# Exploring a minibinder against a ricin B lectin domain

The target is a ricin B lectin domain-containing protein from Actinomycetes.

Target sequence: MRSRIIAVVAAAAAATATLAQPAHAAPVVDGVYRFAALQDGKCLVWTKSHASIGSVGLGDCTENASTSANWQVHKRPDGTMEVSTPGSNPRTCLGVNSDHKVRVNDSCFDKYAQWTVSFGSAGPGSVVWADIEHTPADGSDSWGKVVDIPEVTGRVEVRRVPIEPHYWELQQVSQ

Starting minibinder sequence: MSDKFEFDDEKEIKSEQELRSVMMSFMTAVRTGQLSIDSGKKRMDRIFKRFAKKHPESKDFVKQLEKEFDAHLKYQKKKQ

Structure prediction before any mutation:
Amino acid sequence: MRSRIIAVVAAAAAATATLAQPAHAAPVVDGVYRFAALQDGKCLVWTKSHASIGSVGLGDCTENASTSANWQVHKRPDGTMEVSTPGSNPRTCLGVNSDHKVRVNDSCFDKYAQWTVSFGSAGPGSVVWADIEHTPADGSDSWGKVVDIPEVTGRVEVRRVPIEPHYWELQQVSQ
Amino acid sequence: MSDKFEFDDEKEIKSEQELRSVMMSFMTAVRTGQLSIDSGKKRMDRIFKRFAKKHPESKDFVKQLEKEFDAHLKYQKKKQ
């Protein structure tokens, strides 16, 4: 197996470890990513409205005046990840409510905003996929993986053992 | 309709995560019209069956992926 930079997770090849081509899920490295739903190709987006707490939905895989598909992923010292809204003021983070709806929260440090973002690929030229799993650091129960709801396009939730599409095409925007 | 999806269905798949990645490639091909729903189901079911035969310890994993793939095909059929 050749040591290679994974296409959607960039690292400087000359100065950093080259990531192995994964045959199994591995945590993403820090960076800015887009997550495209496999069912319709729409991306997980956040709304740029002034409110610090806004809805998360599916929309165009771009950034414009009203929405953004860009998500900053940062691995915390406790091993969980923040998935935040790059460039927003204030900074907000992907979170989940007790009703299992996914939204952005103004609290990035509580268990409702703690995630594991993992990726995999069958090899060069194959789709690089990701899942986004709620993983509380305090050991409380995970509420599951972010899914696209098939009957209401544009709505996302977490579900524990989903048969709904919970895999996202991983697209890297920046390091 | 001629399939444009190029995949070697006889390629050995050595792990559960590799099988998942193959399934996701098929899912993407069906969504983009490179692979018909009928051909996708037939070919992917054959691959699932072959993997489960070679890896009986993964039986439950394969059954879960079959459900996910079938749900995807159902969604794609509604969009047609």
């Amino acid at each position: 197996m050749r040591s290679r930079i994974i296409a959607v997770v960039a690292a400087a090849a000359a100065a950093t470890a080259t990531l192995a081509q994964p045959a199994h899920a591995a945590p993403v490295v820090d960076g800015v990513y887009r997550f495209a739903a496999l069912q319709d190709g729409k991306c997980l987006v956040w709304t740029k409205s002034h409110a610090s707490i806004g809805s998360v939905g599916l929309g165009d895989c771009t950034e414009n005046a009203s929405t953004s598909a860009n998500w900053q992923v940062h691995k915390r010292p406790d091993g969980t990840m923040e998935v935040s809204t790059p460039g927003s003021n204030p900074r907000t983070c992907l979170g989940v409510n007790s009703d299992h709806k996914v939204r952005v929260n103004d609290s990035c440090f509580d268990k409702y905003a703690q995630w594991t973002v993992s990726f995999g690929s069958a090899g060069p030229g194959s789709v690089v996929w990701a899942d986004i799993e709620h993983t509380p650091a305090d050991g409380s129960d995970s509420w599951g993986k972010v899914v696209d709801i098939p009957e209401v396009t544009g709505r996302v939730e977490v579900r524990r053992v989903p048969i709904e599409p919970h895999y996202w095409e991983l697209q890297q925007v920046s390091q | 309709m001629s399939d444009k999806f190029e995949f070697d269905d006889e390629k050995e798949i050595k792990s559960e995560q590799e099988l998942r990645s193959v399934m996701m490639s098929f899912m993407t091909a069906v969504r983009t019209g490179q692979l018909s729903i009928d051909s996708g189901k037939k070919r992917m079911d054959r691959i699932f069956k072959r993997f489960a035969k070679k890896h009986p310890e993964s039986k439950d994993f394969v059954k879960q992926l079959e459900k996910e793939f079938d749900a995807h095909l159902k969604y794609q059929k509604k969009k047609q």

Every structure and binding effect described here is computed, not measured.

## Serine 21 to asparagine, glutamate 68 to tyrosine

Binder Ser21, on helix 1, hydrogen-bonds to target Trp129 and the Ala122 backbone. Glu68, on helix 3, lies against target Ile163, His166 and Tyr167, hydrogen-bonding to the last. What happens when both grow?

Prediction: The pair is damaging, and no reliable binding pose emerges. Lost hydrogen bonds or crowding at either position could be responsible.

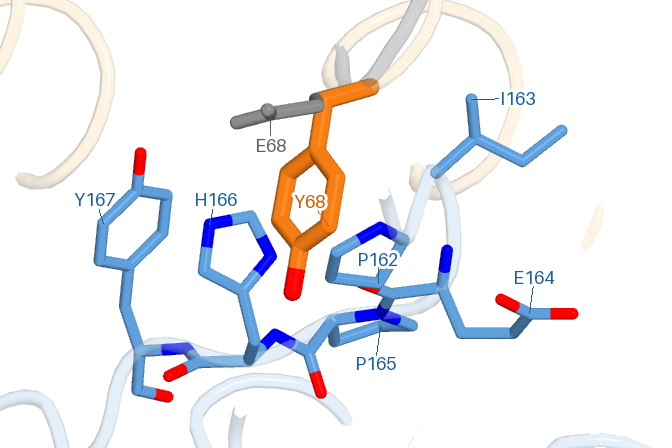
Glutamate 68 to tyrosine, overlaid on the earlier pose near Ile163, His166 and Tyr167, with the old side chain gray, the new one orange and target residues blue. Only one of the repeated predictions is pictured each time, with dashes for its possible hydrogen bonds; some don't hold up in repeat predictions, and the text doesn't count them.

## Arginine 31 to glutamine

Binder Arg31, on helix 1, hydrogen-bonds to the backbone of target Leu38 and rests against Gln39 and Asp40. Can a neutral side chain stand in?

Prediction: The change is damaging, leaving the binder's placement uncertain. Glutamine probably lacks the reach, and the positive charge, that suit this loop and its aspartate.

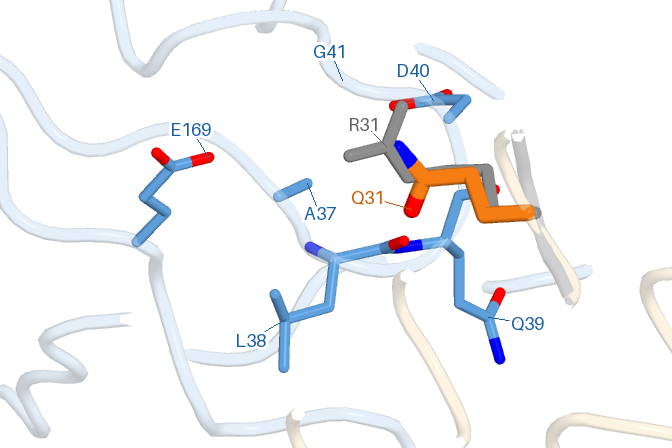
Arginine 31 to glutamine, overlaid on the earlier pose beside target Leu38, Gln39 and Asp40.

## Serine 25 to asparagine

On helix 1, binder Ser25 only grazes target Ser126 and Val127. What does an amide do here?

Prediction: Asparagine is tolerated, with little difference overall, and is not kept. It skims the same residues, apparently adding no grip, while binder Arg20 loses contact with target Trp129.

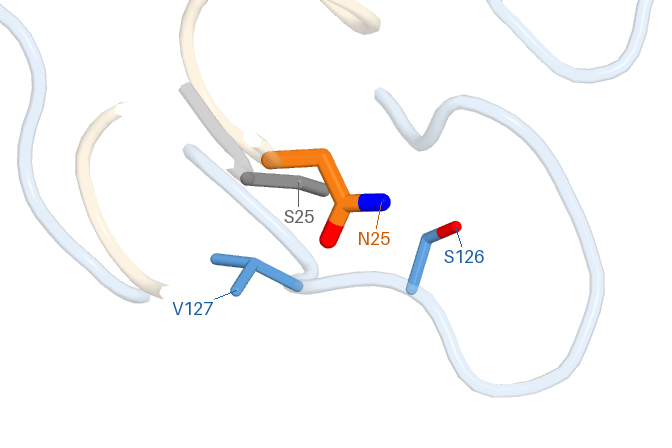
Serine 25 to asparagine near target Ser126 and Val127.

## Arginine 20 to histidine, arginine 31 to glutamine

Binder Arg20 lies against target Trp129 and Tyr167, hydrogen-bonding to the tyrosine, while Arg31 holds the Leu38 loop. How does replacing both play out?

Prediction: This candidate is damaging and yields no trustworthy pose. Gln31 is already harmful alone, so the role of His20 is unclear.

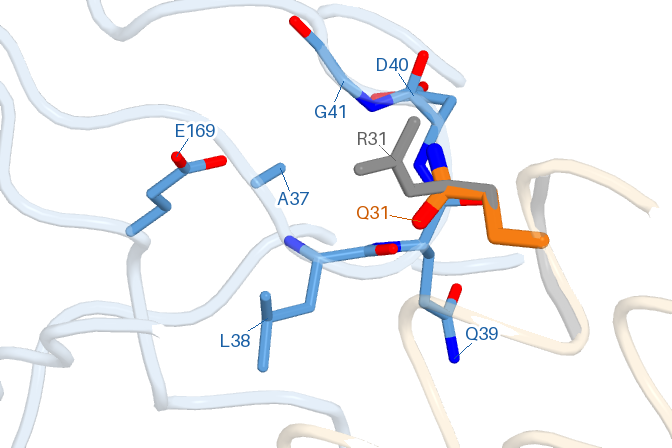
Arginine 31 to glutamine, overlaid on the earlier pose by target Leu38 through Asp40.

## Glutamate 68 to lysine, glutamine 76 to lysine

On binder helix 3, Glu68 hydrogen-bonds to target Tyr167, and Gln76 to the backbone of target Gln39. Do lysines suit these sites?

Prediction: Together they are damaging, with no dependable placement. Lysine cannot accept a hydrogen bond as glutamate can, though either change may be at fault.

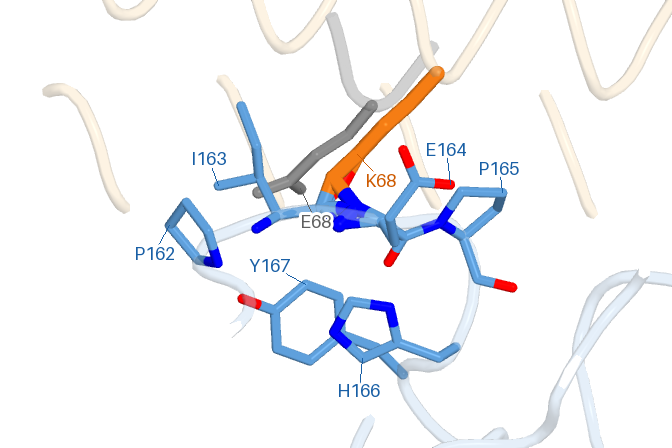
Glutamate 68 to lysine near target Ile163, His166 and Tyr167.

## Glutamine 17 to glutamate

Binder Gln17, on helix 1, leans on target His24. What follows from adding negative charge at nearly the same size?

Prediction: Glutamate is advantageous, and this becomes the best design so far. The pose shifts, and Glu17 merely brushes target His24 and Ser121. Binder Arg20 loses its Trp129 contact and Tyr167 hydrogen bond, and Ser21 stops nestling against Ala122. The contacts don't explain the gain, which may be electrostatic.

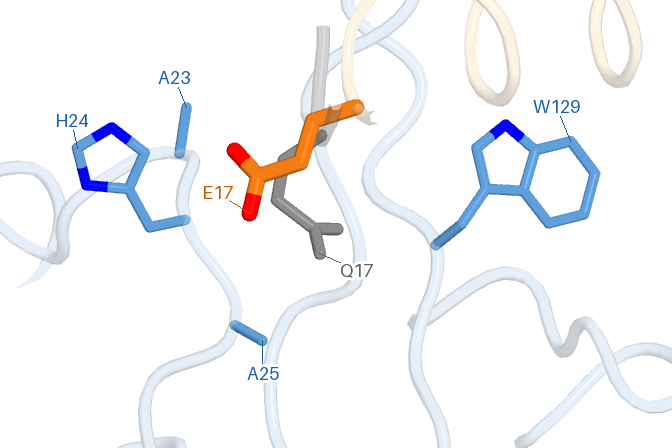
Glutamine 17 to glutamate beside target Ala23, His24 and Ala25.

## Glutamate 17 to lysine

The binder's new Glu17 sits lightly against target His24 and Ser121. Does the sign of its charge matter?

Prediction: The reversal is damaging. Lys17 grazes target His24 and Ala25 in a shifted pose, and binder Arg20 regains its hold on Trp129 and Tyr167. A setback despite those recovered contacts suggests that positive charge is unwelcome at position 17.

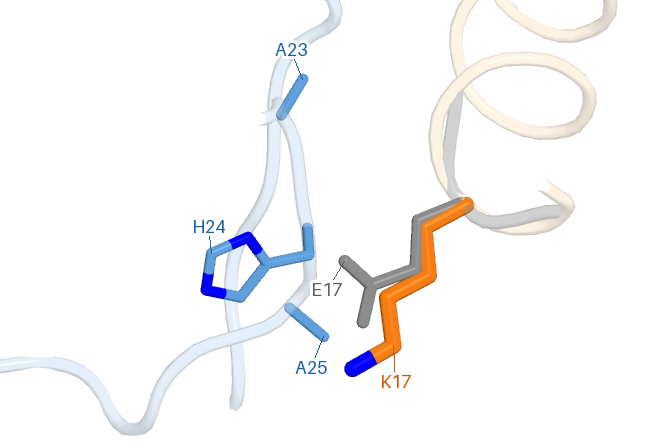
Glutamate 17 to lysine near target His24 and Ala25, with the old binder overlaid on the new pose.

## Glutamate 17 to arginine

Again the change falls on binder Glu17, at the fringe of target His24 and Ser121. How does arginine compare?

Prediction: It is severely damaging, and no convincing pose remains. Arginine's bulk may compound an unfavorable charge, so Glu17 stays.

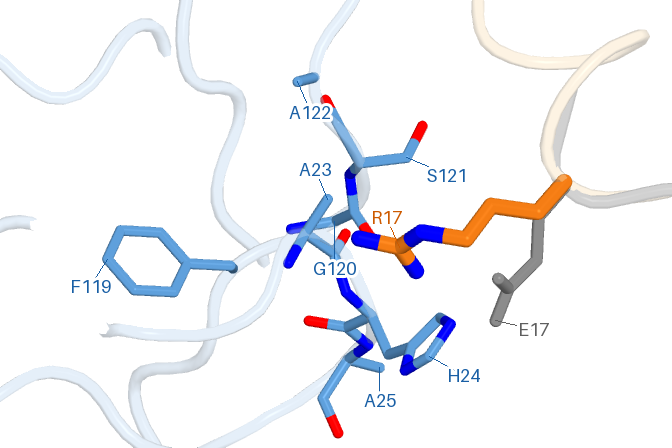
Glutamate 17 to arginine, overlaid on the earlier pose near target His24 and Ser121.

## Tyrosine 75 to methionine

Binder Tyr75, on helix 3, rests on target Gln39 and Pro150. Can a flexible hydrophobic chain replace the ring?

Prediction: Methionine is damaging. In a shifted pose it keeps Gln39 but trades Pro150 for Pro165, while binder Ser21 regains contacts with Ala122 and Trp129. Aromatic rings stack well on proline, and that fit may be what is lost.

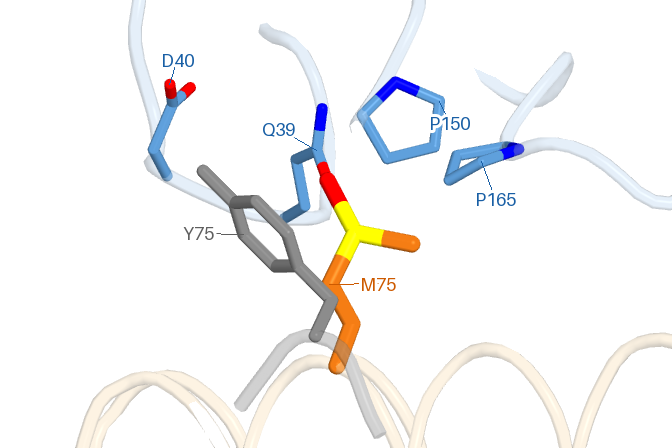
Tyrosine 75 to methionine among target Gln39, Pro150 and Pro165.

## Methionine 27 to tyrosine, arginine 31 to leucine

Binder Met27 touches the side of target Leu38, and Arg31, one helical turn along, hydrogen-bonds to that residue's backbone. What do a ring and a leucine bring?

Prediction: The combination is badly damaging, leaving the complex without a credible arrangement. Leucine's side chain cannot hydrogen-bond and tyrosine may crowd the site, but their effects cannot be separated.

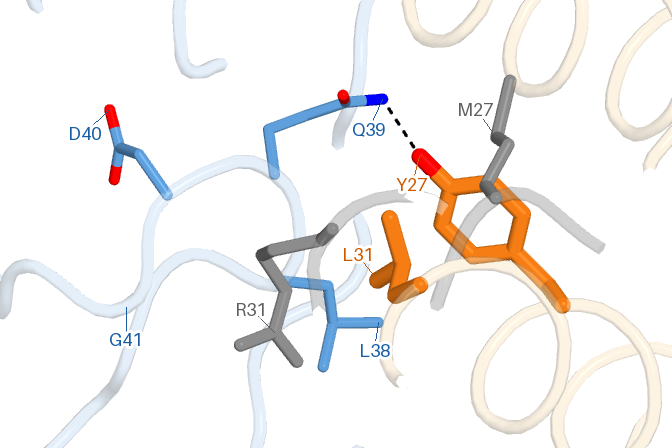
Methionine 27 to tyrosine and arginine 31 to leucine near target Leu38, Gln39 and Asp40.

## Glutamate 68 to arginine

Binder Glu68 meets target Ile163 and His166 and hydrogen-bonds to Tyr167. What happens when it changes alone?

Prediction: Arginine is damaging, and the binder cannot be placed reliably. This site likely prefers an acidic hydrogen-bond acceptor, consistent with the earlier candidates carrying tyrosine or lysine here.

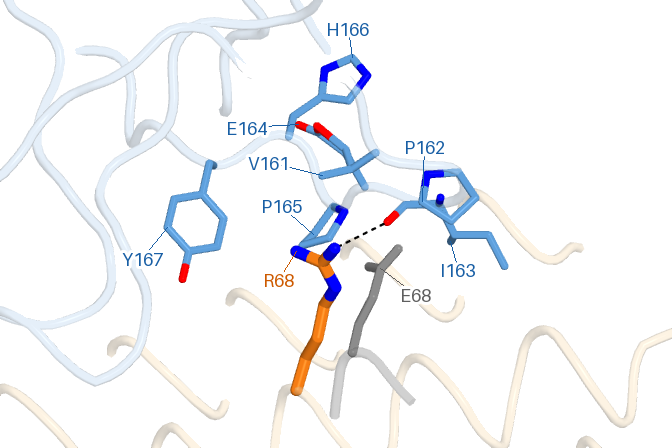
Glutamate 68 to arginine beside target Ile163, His166 and Tyr167.

## Methionine 27 to tryptophan

Binder Met27 lies against target Leu38. How does a larger hydrophobic surface fare?

Prediction: Tryptophan is strongly damaging, with no well-defined pose. The space probably accommodates a slim, flexible chain better than a rigid ring, which could also apply to Tyr27.

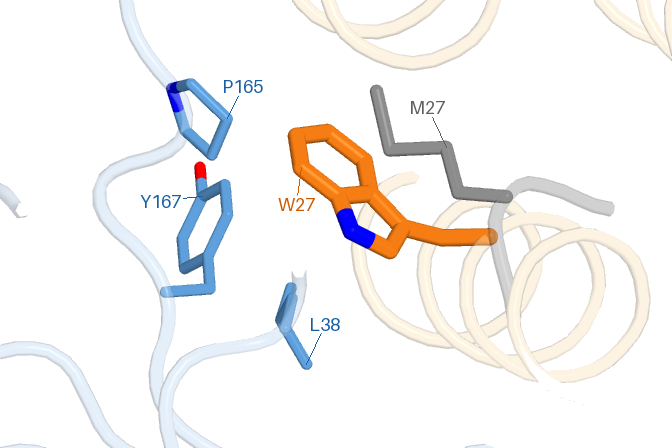
Methionine 27 to tryptophan near target Leu38, Pro165 and Tyr167.

## Methionine 24 to isoleucine, serine 25 to glutamate

Binder Met24 sits among target Leu38, Trp129 and Tyr167, while Ser25 now touches Pro124. What comes of a branched chain beside a longer, acidic one?

Prediction: The pair is advantageous, and both changes join Glu17 in the best design so far. Ile24 keeps methionine's hydrophobic partners, while Glu25 meets target Ser126 and hydrogen-bonds to the Val127 backbone. As the pose shifts, binder Arg20 and Ser21 re-engage Trp129. Glutamate may reach where serine and asparagine cannot, but neither change can be credited alone.

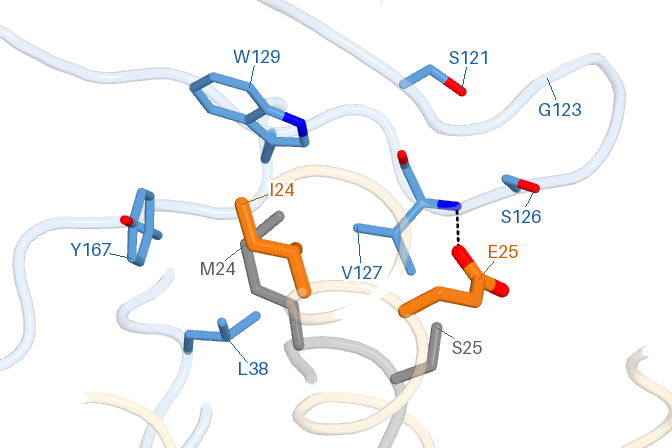
Methionine 24 to isoleucine and serine 25 to glutamate near target Leu38, Ser126, Val127 and Trp129.

## Arginine 31 to histidine

Binder Arg31 still hydrogen-bonds to the target's Leu38 backbone, alongside Gln39 and Asp40. Can a polar ring do that job?

Prediction: Histidine is very damaging, and the pose becomes uncertain. Like glutamine and leucine, it is shorter than arginine and largely uncharged, suggesting that this loop needs reach, positive charge or both.

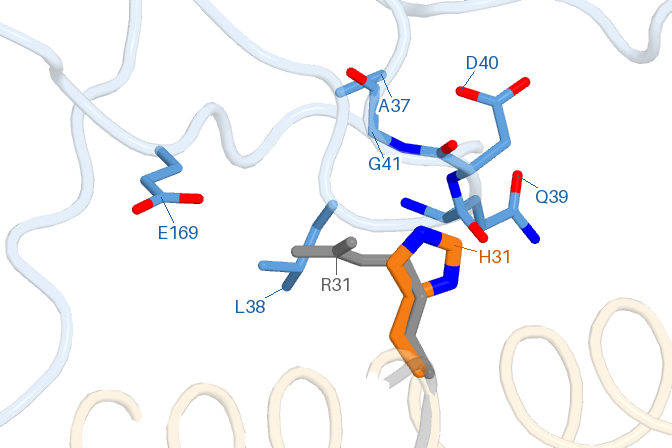
Arginine 31 to histidine, overlaid on the earlier pose at target Leu38, Gln39 and Asp40.

## Threonine 28 to lysine

Binder Thr28, on helix 1, contacts target Val127. What does a long, basic side chain do there?

Prediction: The change is advantageous and enters the best design so far. Lys28 keeps the Val127 contact and forms a salt bridge with target Glu169. Binder Ile24 and Glu25 also settle against Val127, though Tyr75 loses touch with Asp40. Lysine likely fits because its hydrocarbon stem covers the valine while its tip reaches the acid.

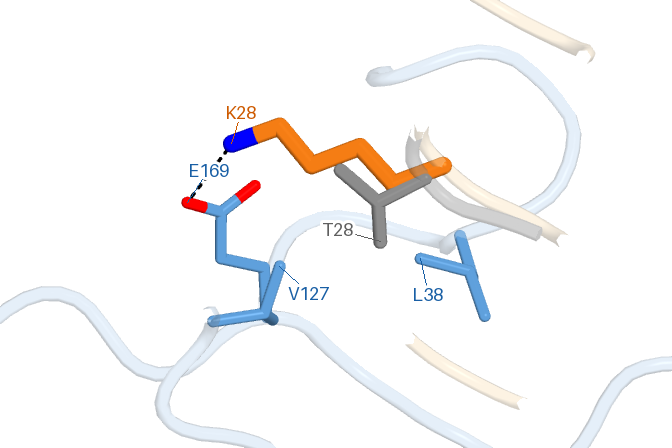
Threonine 28 to lysine with target Val127 and Glu169.

## Serine 36 to glutamate, histidine 72 to tyrosine

Ser36 occupies a binder loop with no lasting target contact, and His72, on helix 3, rests on target Gln39. What is the effect of changing both?

Prediction: They are tolerated, leaving the design about level, and are not kept. Glu36 finds no steady partner. Tyr72 lies against target Leu38 and Gln39 and hydrogen-bonds to the Leu38 backbone, while binder Lys79 bonds to the Gln39 backbone. Why these additions bring no gain is unclear.

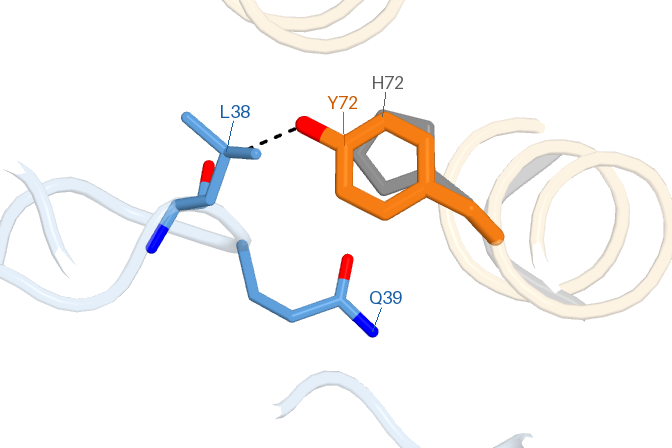
Histidine 72 to tyrosine beside target Leu38 and Gln39.

## Arginine 20 to alanine, tyrosine 75 to tryptophan

Binder Arg20 covers target Trp129 and hydrogen-bonds to Tyr167, while Tyr75 meets Gln39 and Pro150. What if one shrinks and the other grows?

Prediction: The result is heavily damaging. Ala20 makes no stable contact, and binder Ile24 loses target Val127. Trp75 retains tyrosine's partners and adds Asp40. Losing arginine's hold on the aromatic rings is the likelier cause, although neither change is tested alone.

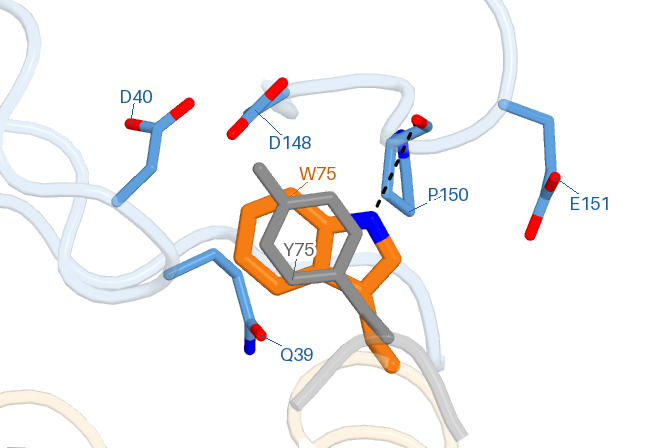
Tyrosine 75 to tryptophan near target Gln39, Asp40 and Pro150.

## Glutamate 6 to glutamine

Glu6 lies in a binder loop without a consistent target partner. Does removing its charge matter?

Prediction: Glutamine is tolerated, with essentially no effect, and is not adopted. It also makes no lasting contact, which probably explains the indifference.

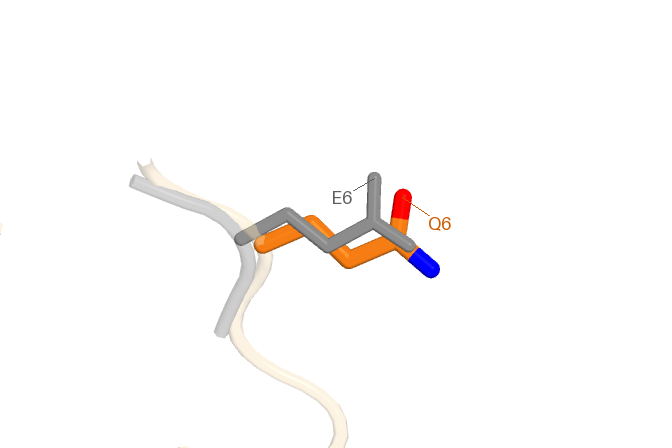
Glutamate 6 to glutamine, with no target residue close enough to draw.

## The resulting design

The best design overall carries Glu17, Ile24, Glu25 and Lys28, all on helix 1. It is predicted to be far better than the start, with a confidently modelled interface.

Final sequence: MSDKFEFDDEKEIKSEEELRSVMIEFMKAVRTGQLSIDSGKKRMDRIFKRFAKKHPESKDFVKQLEKEFDAHLKYQKKKQ

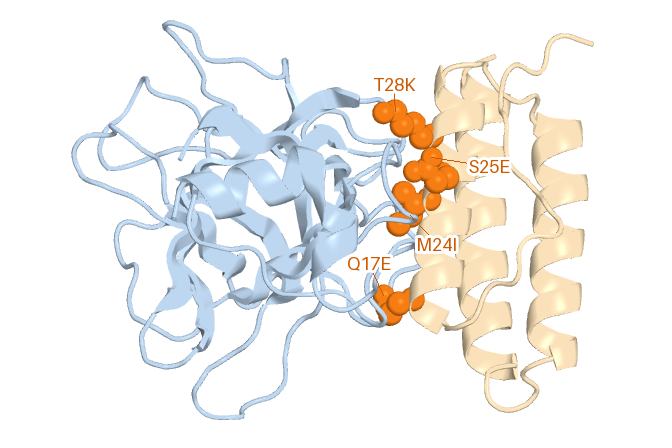
The final complex, with the target pale blue, the binder pale orange and the changed side chains as orange spheres.

## What this target wants

On binder helix 1, the predictions favor hydrophobic Ile24 against target Leu38, Val127, Trp129 and Tyr167, with slender Met27 beside Leu38. Around them, Arg20 and small, polar Ser21 engage Trp129, Glu25 bonds to the Val127 backbone, Lys28 pairs with Glu169, and Arg31 holds the Leu38 loop. The evidence for positions 20, 21, 24 and 25 rests largely on paired changes. Position 17 does best with an acid, although its contacts don't show why.

On helix 3, the predictions favor acidic Glu68 facing target Tyr167 and aromatic Tyr75 against Gln39 and Pro150, with Gln64 and Gln76 supplying hydrogen bonds to the target's backbone.

They disfavor positive charge at binder positions 17 and 68, bulky rings at 27, methionine at 75 and shorter replacements for Arg31. Extra contacts alone do not ensure stronger predicted binding.